Binding this site on a dioxygenase from Alphaproteobacteria meant reconciling different kinds of chemistry. A loop rich in proline and phenylalanine offered nonpolar surface to cover, but it also carried a glutamate and lay near strands and loops bearing arginines and aspartates. A binder had to bury the greasy parts without stranding the polar groups around them.

The target sequence was: MAIIKRMDHFTIVTDRPDDTEAFYARLGLTAGPRPAFPAPGLWLYCGDQAVLHIVEVATMPEPRRGAIDHLAFASAGLAGVLASLEADGLDYRLSRVPEPFGNWQIFIKDPNGVDVELNFPADEPAPPGWPPPGASGASGASGV

The starting design, a 112-residue nanobody, was: EVQLVESGGGLVQAGGSLRLSCVASGITLSGSILAWYRQPPGNERDWVATIIGTKTYYADSVKGRFTVSRDNAKNTLYLQMNSLEPEDTATYYCWDHRHAIWGQGTLVTVSS

Folding the sequences together gives this model.
């Protein structure tokens, strides 16, 4: 039996707790019970698990990027998520992991500059007009 | 400036061999999923091969004839193409998935 069983949660800091809560609520995470810590914050839930812990800070750390490149969430409903992001005018990048993996990835930034990946199963339908790789360079980051 | 530059393409007779190179600058290839694609004239870009860590994967049409590899010290991805067939004629592109960037392509023409 492995000592590590699964990813439990990440913690991020924010000086914009309302915007942060709203951002992740769009992705299906909801605020829920949190111990009475001295520092203000939120625990954001996927179902009954508090997968993302938010700690409110007065001053954001500098630099805002460290050795952790991004957070990734297992996701479903690729077409619906794309439609929601388009309707809200949010910048995002859609990518597909090369064969034989084929997973879909959406990369977005949260209000704190955290890079967020939504990872969808390979068998989700390709969105309309999914382009084959082009000659022009693409920007953005991803990790697998 | 971040870029990938393919080279090593050219004209070769059927049954011949070529080795393509893809040199990265401004980014490091180690730790990424890297792939080769090809675009035959008048057709869509097709997947050829993927390398992640020490593991390699190939399209059925090239399996046994093509070998993908990389040299992290030279920041370079390679495609060794053996037993070339006229159907292998295409512009070959490298792809770095972590950085989401394509190269500009190198043309391979296989004559009968």

Numbering ran sequentially along each chain, with no antibody scheme. All structures and effects described here came from computer predictions of the interface, and none was measured. Each mutant was built from and compared with the baseline, the best design up to that point.

The first mutant combined I33->P, Y57->R and R98->K. Binder I33, in CDR1, had rested on target P98; Y57, in CDR2, had covered target P100 and F101; and R98, in CDR3, had grazed target D69. The modelled interaction got much weaker, and no reliable placement emerged. Proline may have distorted the backbone, and arginine probably suited the nonpolar rings poorly, but the effects could not be separated.

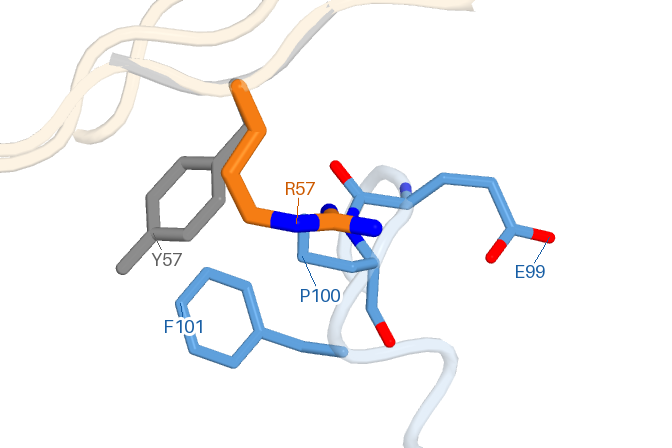
Y57->R overlaid on the baseline pose near target E99, P100 and F101, with the old side chain gray, the new one orange and target residues blue. Throughout, dashed lines are the polar contacts of just the one model drawn; only those that persist from model to model count as bonds in the text.

Next came I52->S and Y57->F in CDR2, where the isoleucine had touched target F101 and the tyrosine both P100 and F101. The calculation disfavored the pair and left the binding position uncertain. Shrinking the isoleucine may have removed support that this particular interface needed.

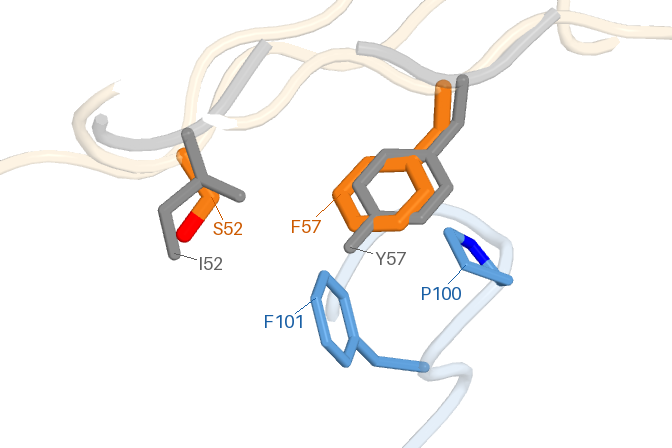
Y57->F and I52->S beside target P100 and F101.

The replacements T50->R, I52->V and Y57->E also fell in CDR2. Binder T50 had hydrogen-bonded to the backbone of target E99, while I52 and Y57 had lain against target F101. Predicted binding diminished sharply, with no dependable pose. Charged groups were plausibly a poor match for this largely nonpolar patch, and the new glutamate may also have been repelled by target E99.

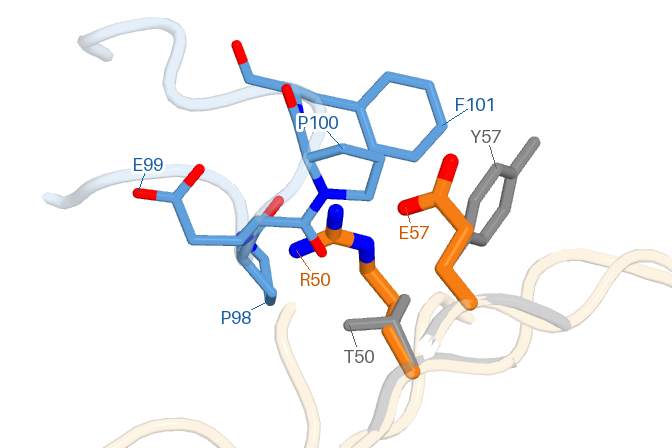
T50->R and Y57->E overlaid on the baseline pose along target P98 to F101.

Another mutant carried T50->M, I52->M and A100->S. The threonine had bonded to the target's E99 backbone, the isoleucine had met its F101, and the CDR3 alanine had brushed its R93. This set was strongly disfavored and could not be placed with confidence. Methionine offered nonpolar surface but no hydroxyl, so the threonine's hydrogen bond may have been a casualty.

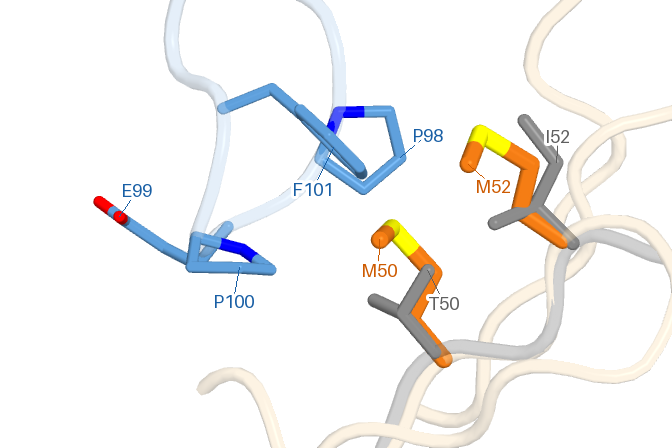
T50->M and I52->M overlaid on the baseline pose near target P98 to F101.

T50->H was then paired with I101->W, altering the partner of the target's E99 backbone and a CDR3 residue with no consistent contact. The modelled interaction weakened greatly, and the pose was unresolved. Histidine could form hydrogen bonds, but perhaps not with the short reach of threonine; the bulky tryptophan could also have disturbed CDR3.

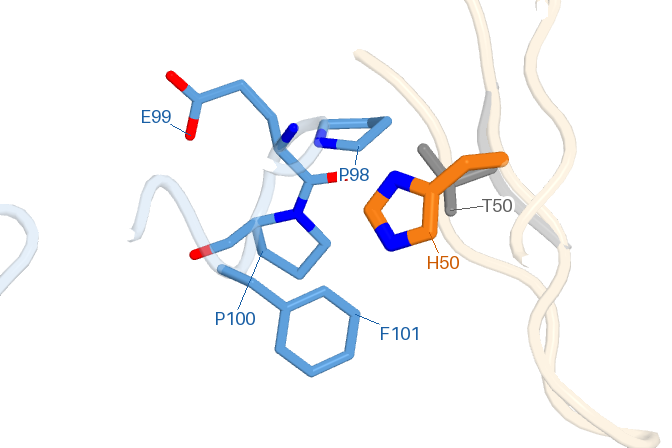
T50->H overlaid on the baseline pose beside target P98 to F101.

In the mutant with T50->V and R98->S, the old residues had provided the bond to the target's E99 backbone and a glancing contact with its D69. The calculation again went heavily against the change, giving no trustworthy complex. Valine kept threonine's shape without its hydroxyl, which suggested that the polar group mattered, although the loss of the arginine could equally have been responsible.

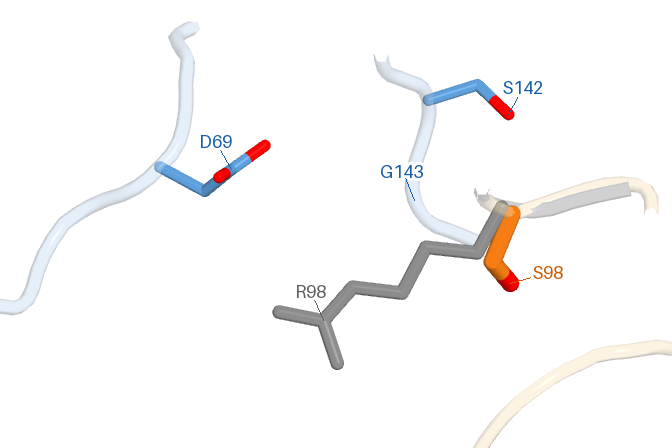
R98->S overlaid on the baseline pose near target D69, S142 and G143.

Y57->F was next combined with H97->N and A100->V. Binder Y57 had covered target P100 and F101, and A100 had only skimmed target R93. Binder H97, in CDR3, had lain along target R96, V97 and P98 and hydrogen-bonded to Q105. The modelled interaction got stronger, and this mutant became the baseline.

The pose shifted. Binder F57 kept the tyrosine's ring contacts, while N97 hydrogen-bonded to target S95 as well as Q105 and still touched V97 and P98. Binder V100 settled against target R93, S95 and F107. Elsewhere, binder T50 and W95 gained contact with target P98, and binder R98 reached target F107 and formed salt bridges with D69 and D115. Framework R45 lost its contact with target G134. A compact amide and a larger nonpolar side chain probably seated CDR3 better on the target's strands, though no replacement could take the credit alone.

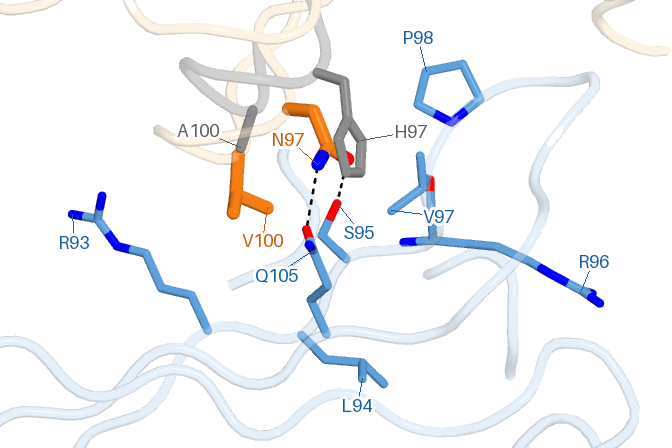
H97->N and A100->V against target R93 to P98 and Q105.

On this baseline came I33->A, R98->K and V100->P. The isoleucine had contacted target V97 and P98, the arginine D69, D115 and F107, and the valine R93, S95 and F107. Binding was predicted to fall steeply, and no credible pose was found. Alanine offered less surface, proline constrained the backbone, and lysine kept the charge without arginine's broad, flat hydrogen-bonding group. Any of these could have contributed.

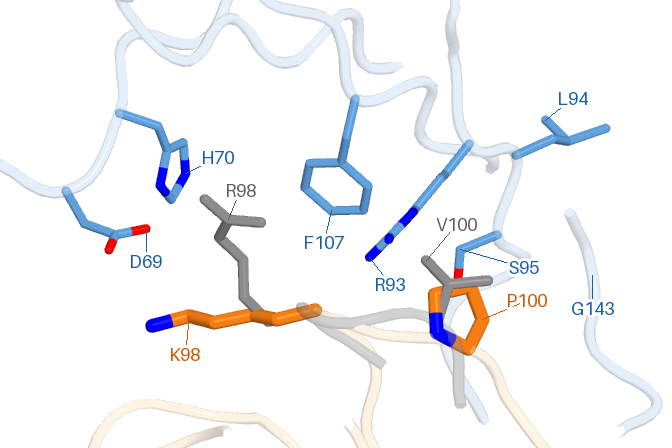
R98->K and V100->P overlaid on the baseline pose near target D69, R93, S95 and F107.

I52->P and N97->K replaced a contact with target F101 and the amide that had bonded to target S95 and Q105. The pair was heavily disfavored, with the binder's position left in doubt. A long, charged lysine was unlikely to reproduce the amide's close hydrogen bonds, and proline may have strained CDR2.

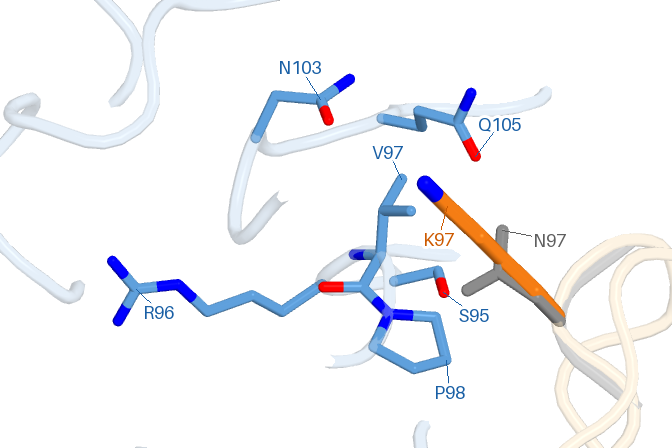
N97->K overlaid on the baseline pose near target S95 to P98 and Q105.

T28->S in CDR1 and K55->S in CDR2 changed residues that had made no lasting contact with the target. The modelled interaction became far weaker, and the prediction settled on no reliable arrangement. The contacts did not explain this result.

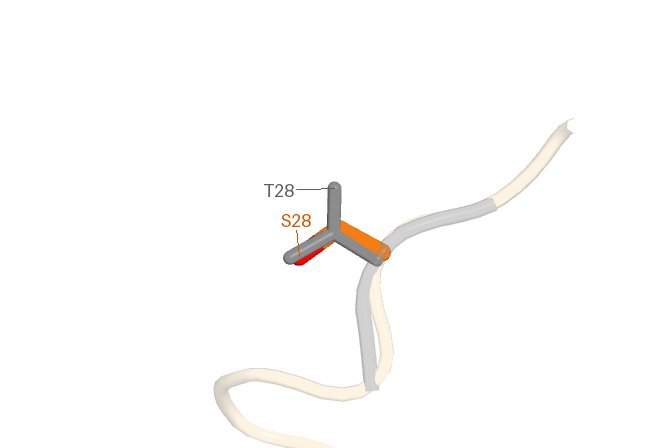
T28->S overlaid on the baseline pose, with no target residue close enough to draw.

The following mutant joined F57->Y to V100->R. The phenylalanine had leaned on target P100 and F101, and the valine on R93, S95 and F107. It was predicted to diminish binding greatly and lacked a convincing pose. Since tyrosine had made the same ring contacts in the starting design, the arginine was the likelier cause, bringing bulk and positive charge next to target R93.

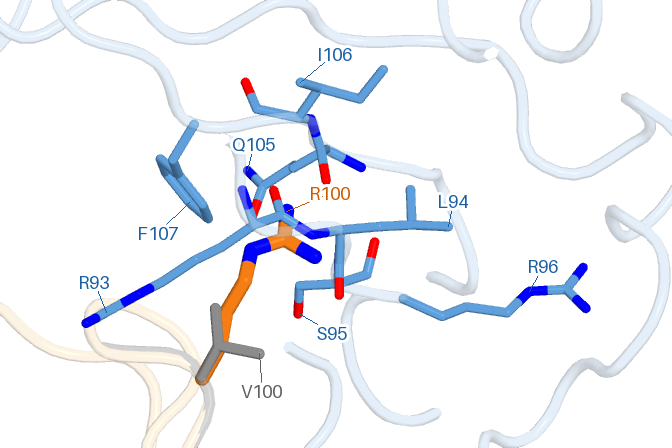
V100->R overlaid on the baseline pose near target R93, S95, Q105 and F107.

I33->L, F57->I and N97->Y were tried together. Binder I33 had touched target V97 and P98, F57 had covered P100 and F101, and N97 had bonded to S95 and Q105. The calculation strongly disfavored them and could not position the binder reliably. Tyrosine may have been too large for the asparagine's place, while the other replacements kept nonpolar character but changed its shape.

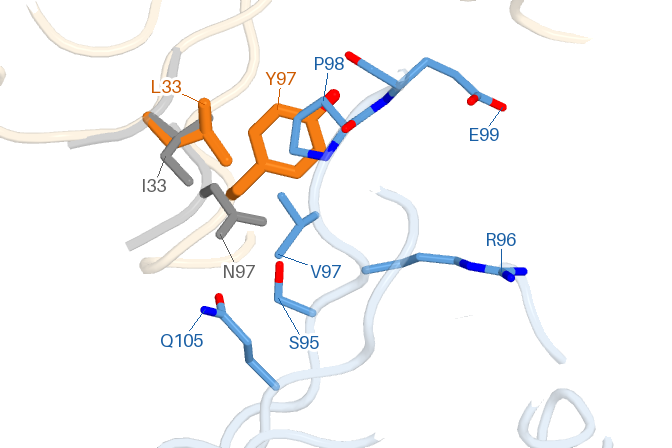
N97->Y and I33->L overlaid on the baseline pose near target S95 to E99 and Q105.

N97->A and R98->N altered adjacent CDR3 residues, one hydrogen-bonded to target S95 and Q105 and the other salt-bridged to D69 and D115. The modelled interaction was much weaker, with no well-defined complex. The likely reason was that alanine could make no side-chain hydrogen bonds and asparagine lacked both arginine's charge and its reach.

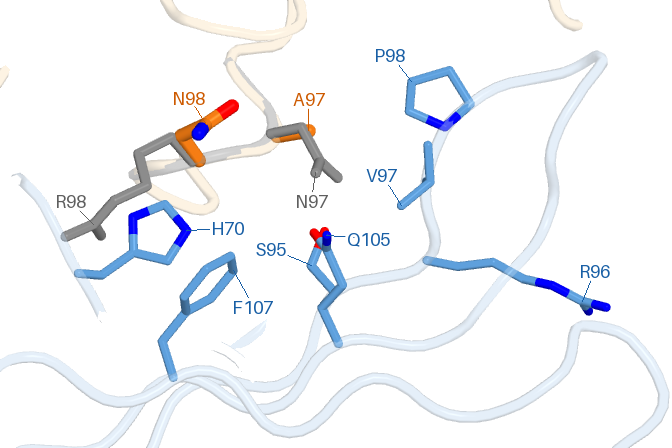
N97->A and R98->N overlaid on the baseline pose near target H70, S95, Q105 and F107.

S30->I in CDR1 and T54->D in CDR2 involved residues without persistent target contacts. The pair was predicted to boost binding and was carried into the baseline. Neither new side chain engaged the target consistently, although binder W95 gained a contact with target S95. An indirect effect on loop shape was possible, but the contacts left the cause unclear.

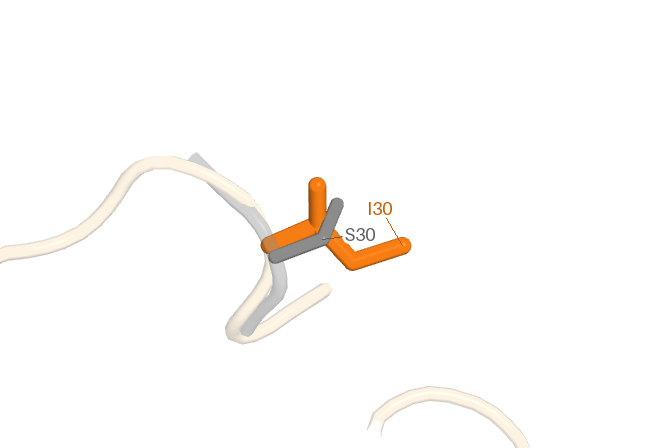
S30->I, with no target residue near enough to be shown.

I52->S, G53->N and K55->S were then made in CDR2. The isoleucine had rested on target F101, while the glycine and lysine had no regular partners. The calculation favored this mutant, which became the baseline. The pose shifted, binder S52 still touched target F101, and binder I33 now reached that ring too; N53 and S55 stayed out of regular contact. The smaller serine may have let I33 approach. Both I52->S and K55->S had appeared in disfavored mutants, so their effects may have depended on the accompanying residues.

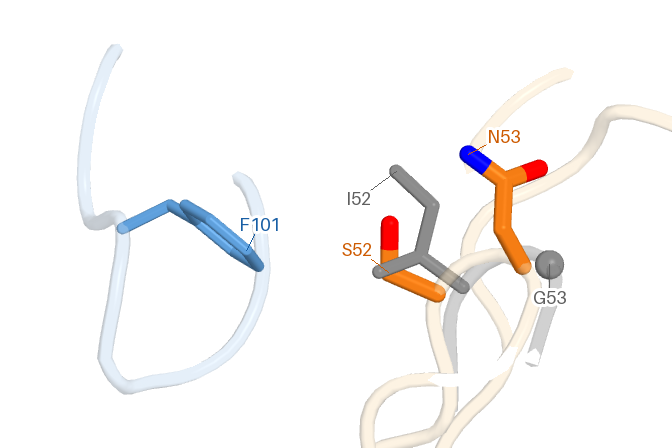
I52->S and G53->N near target F101.

This was the best design overall, with far stronger predicted binding than the start, though its interface was modelled with only moderate confidence. It retained S30->I, I52->S, G53->N, T54->D, K55->S, Y57->F, H97->N and A100->V.

Its sequence was: EVQLVESGGGLVQAGGSLRLSCVASGITLIGSILAWYRQPPGNERDWVATISNDSTFYADSVKGRFTVSRDNAKNTLYLQMNSLEPEDTATYYCWDNRHVIWGQGTLVTVSS

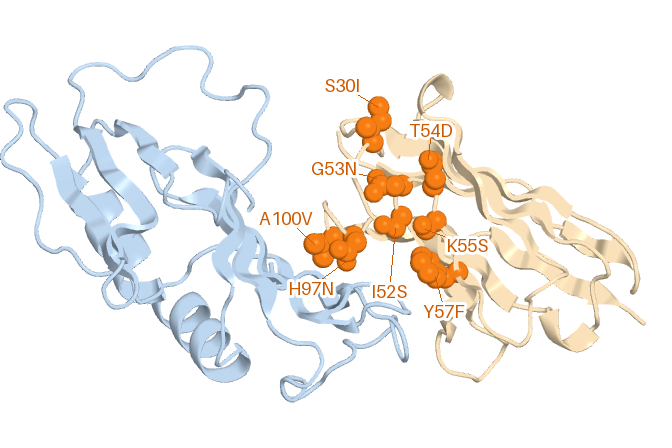
The whole final complex, with the target pale blue, the binder pale orange and side chains that differ from the start as orange spheres.

Taken together, the predictions favored nonpolar cover for the target's V97 to F101 stretch, supplied by binder I33, A35, W47, W95 and an aromatic ring at 57. Threonine at binder position 50 secured the target's E99 backbone, and position 52 could be as small as serine in the later background. In CDR3, they favored a compact amide at 97 for target S95 and Q105, arginine at 98 for D69 and D115 despite the nearby positive charge of target R65, and a small branched nonpolar residue at 100 for R93, S95 and F107. The backbone of binder H99 added a hydrogen bond to target R93.

The calculation disfavored every mutant that replaced binder T50, N97 or R98, put a charge at 57 or 100, or introduced proline at 33, 52 or 100. Because replacements always came in groups, these were patterns to avoid, with the cost of each individual change still uncertain.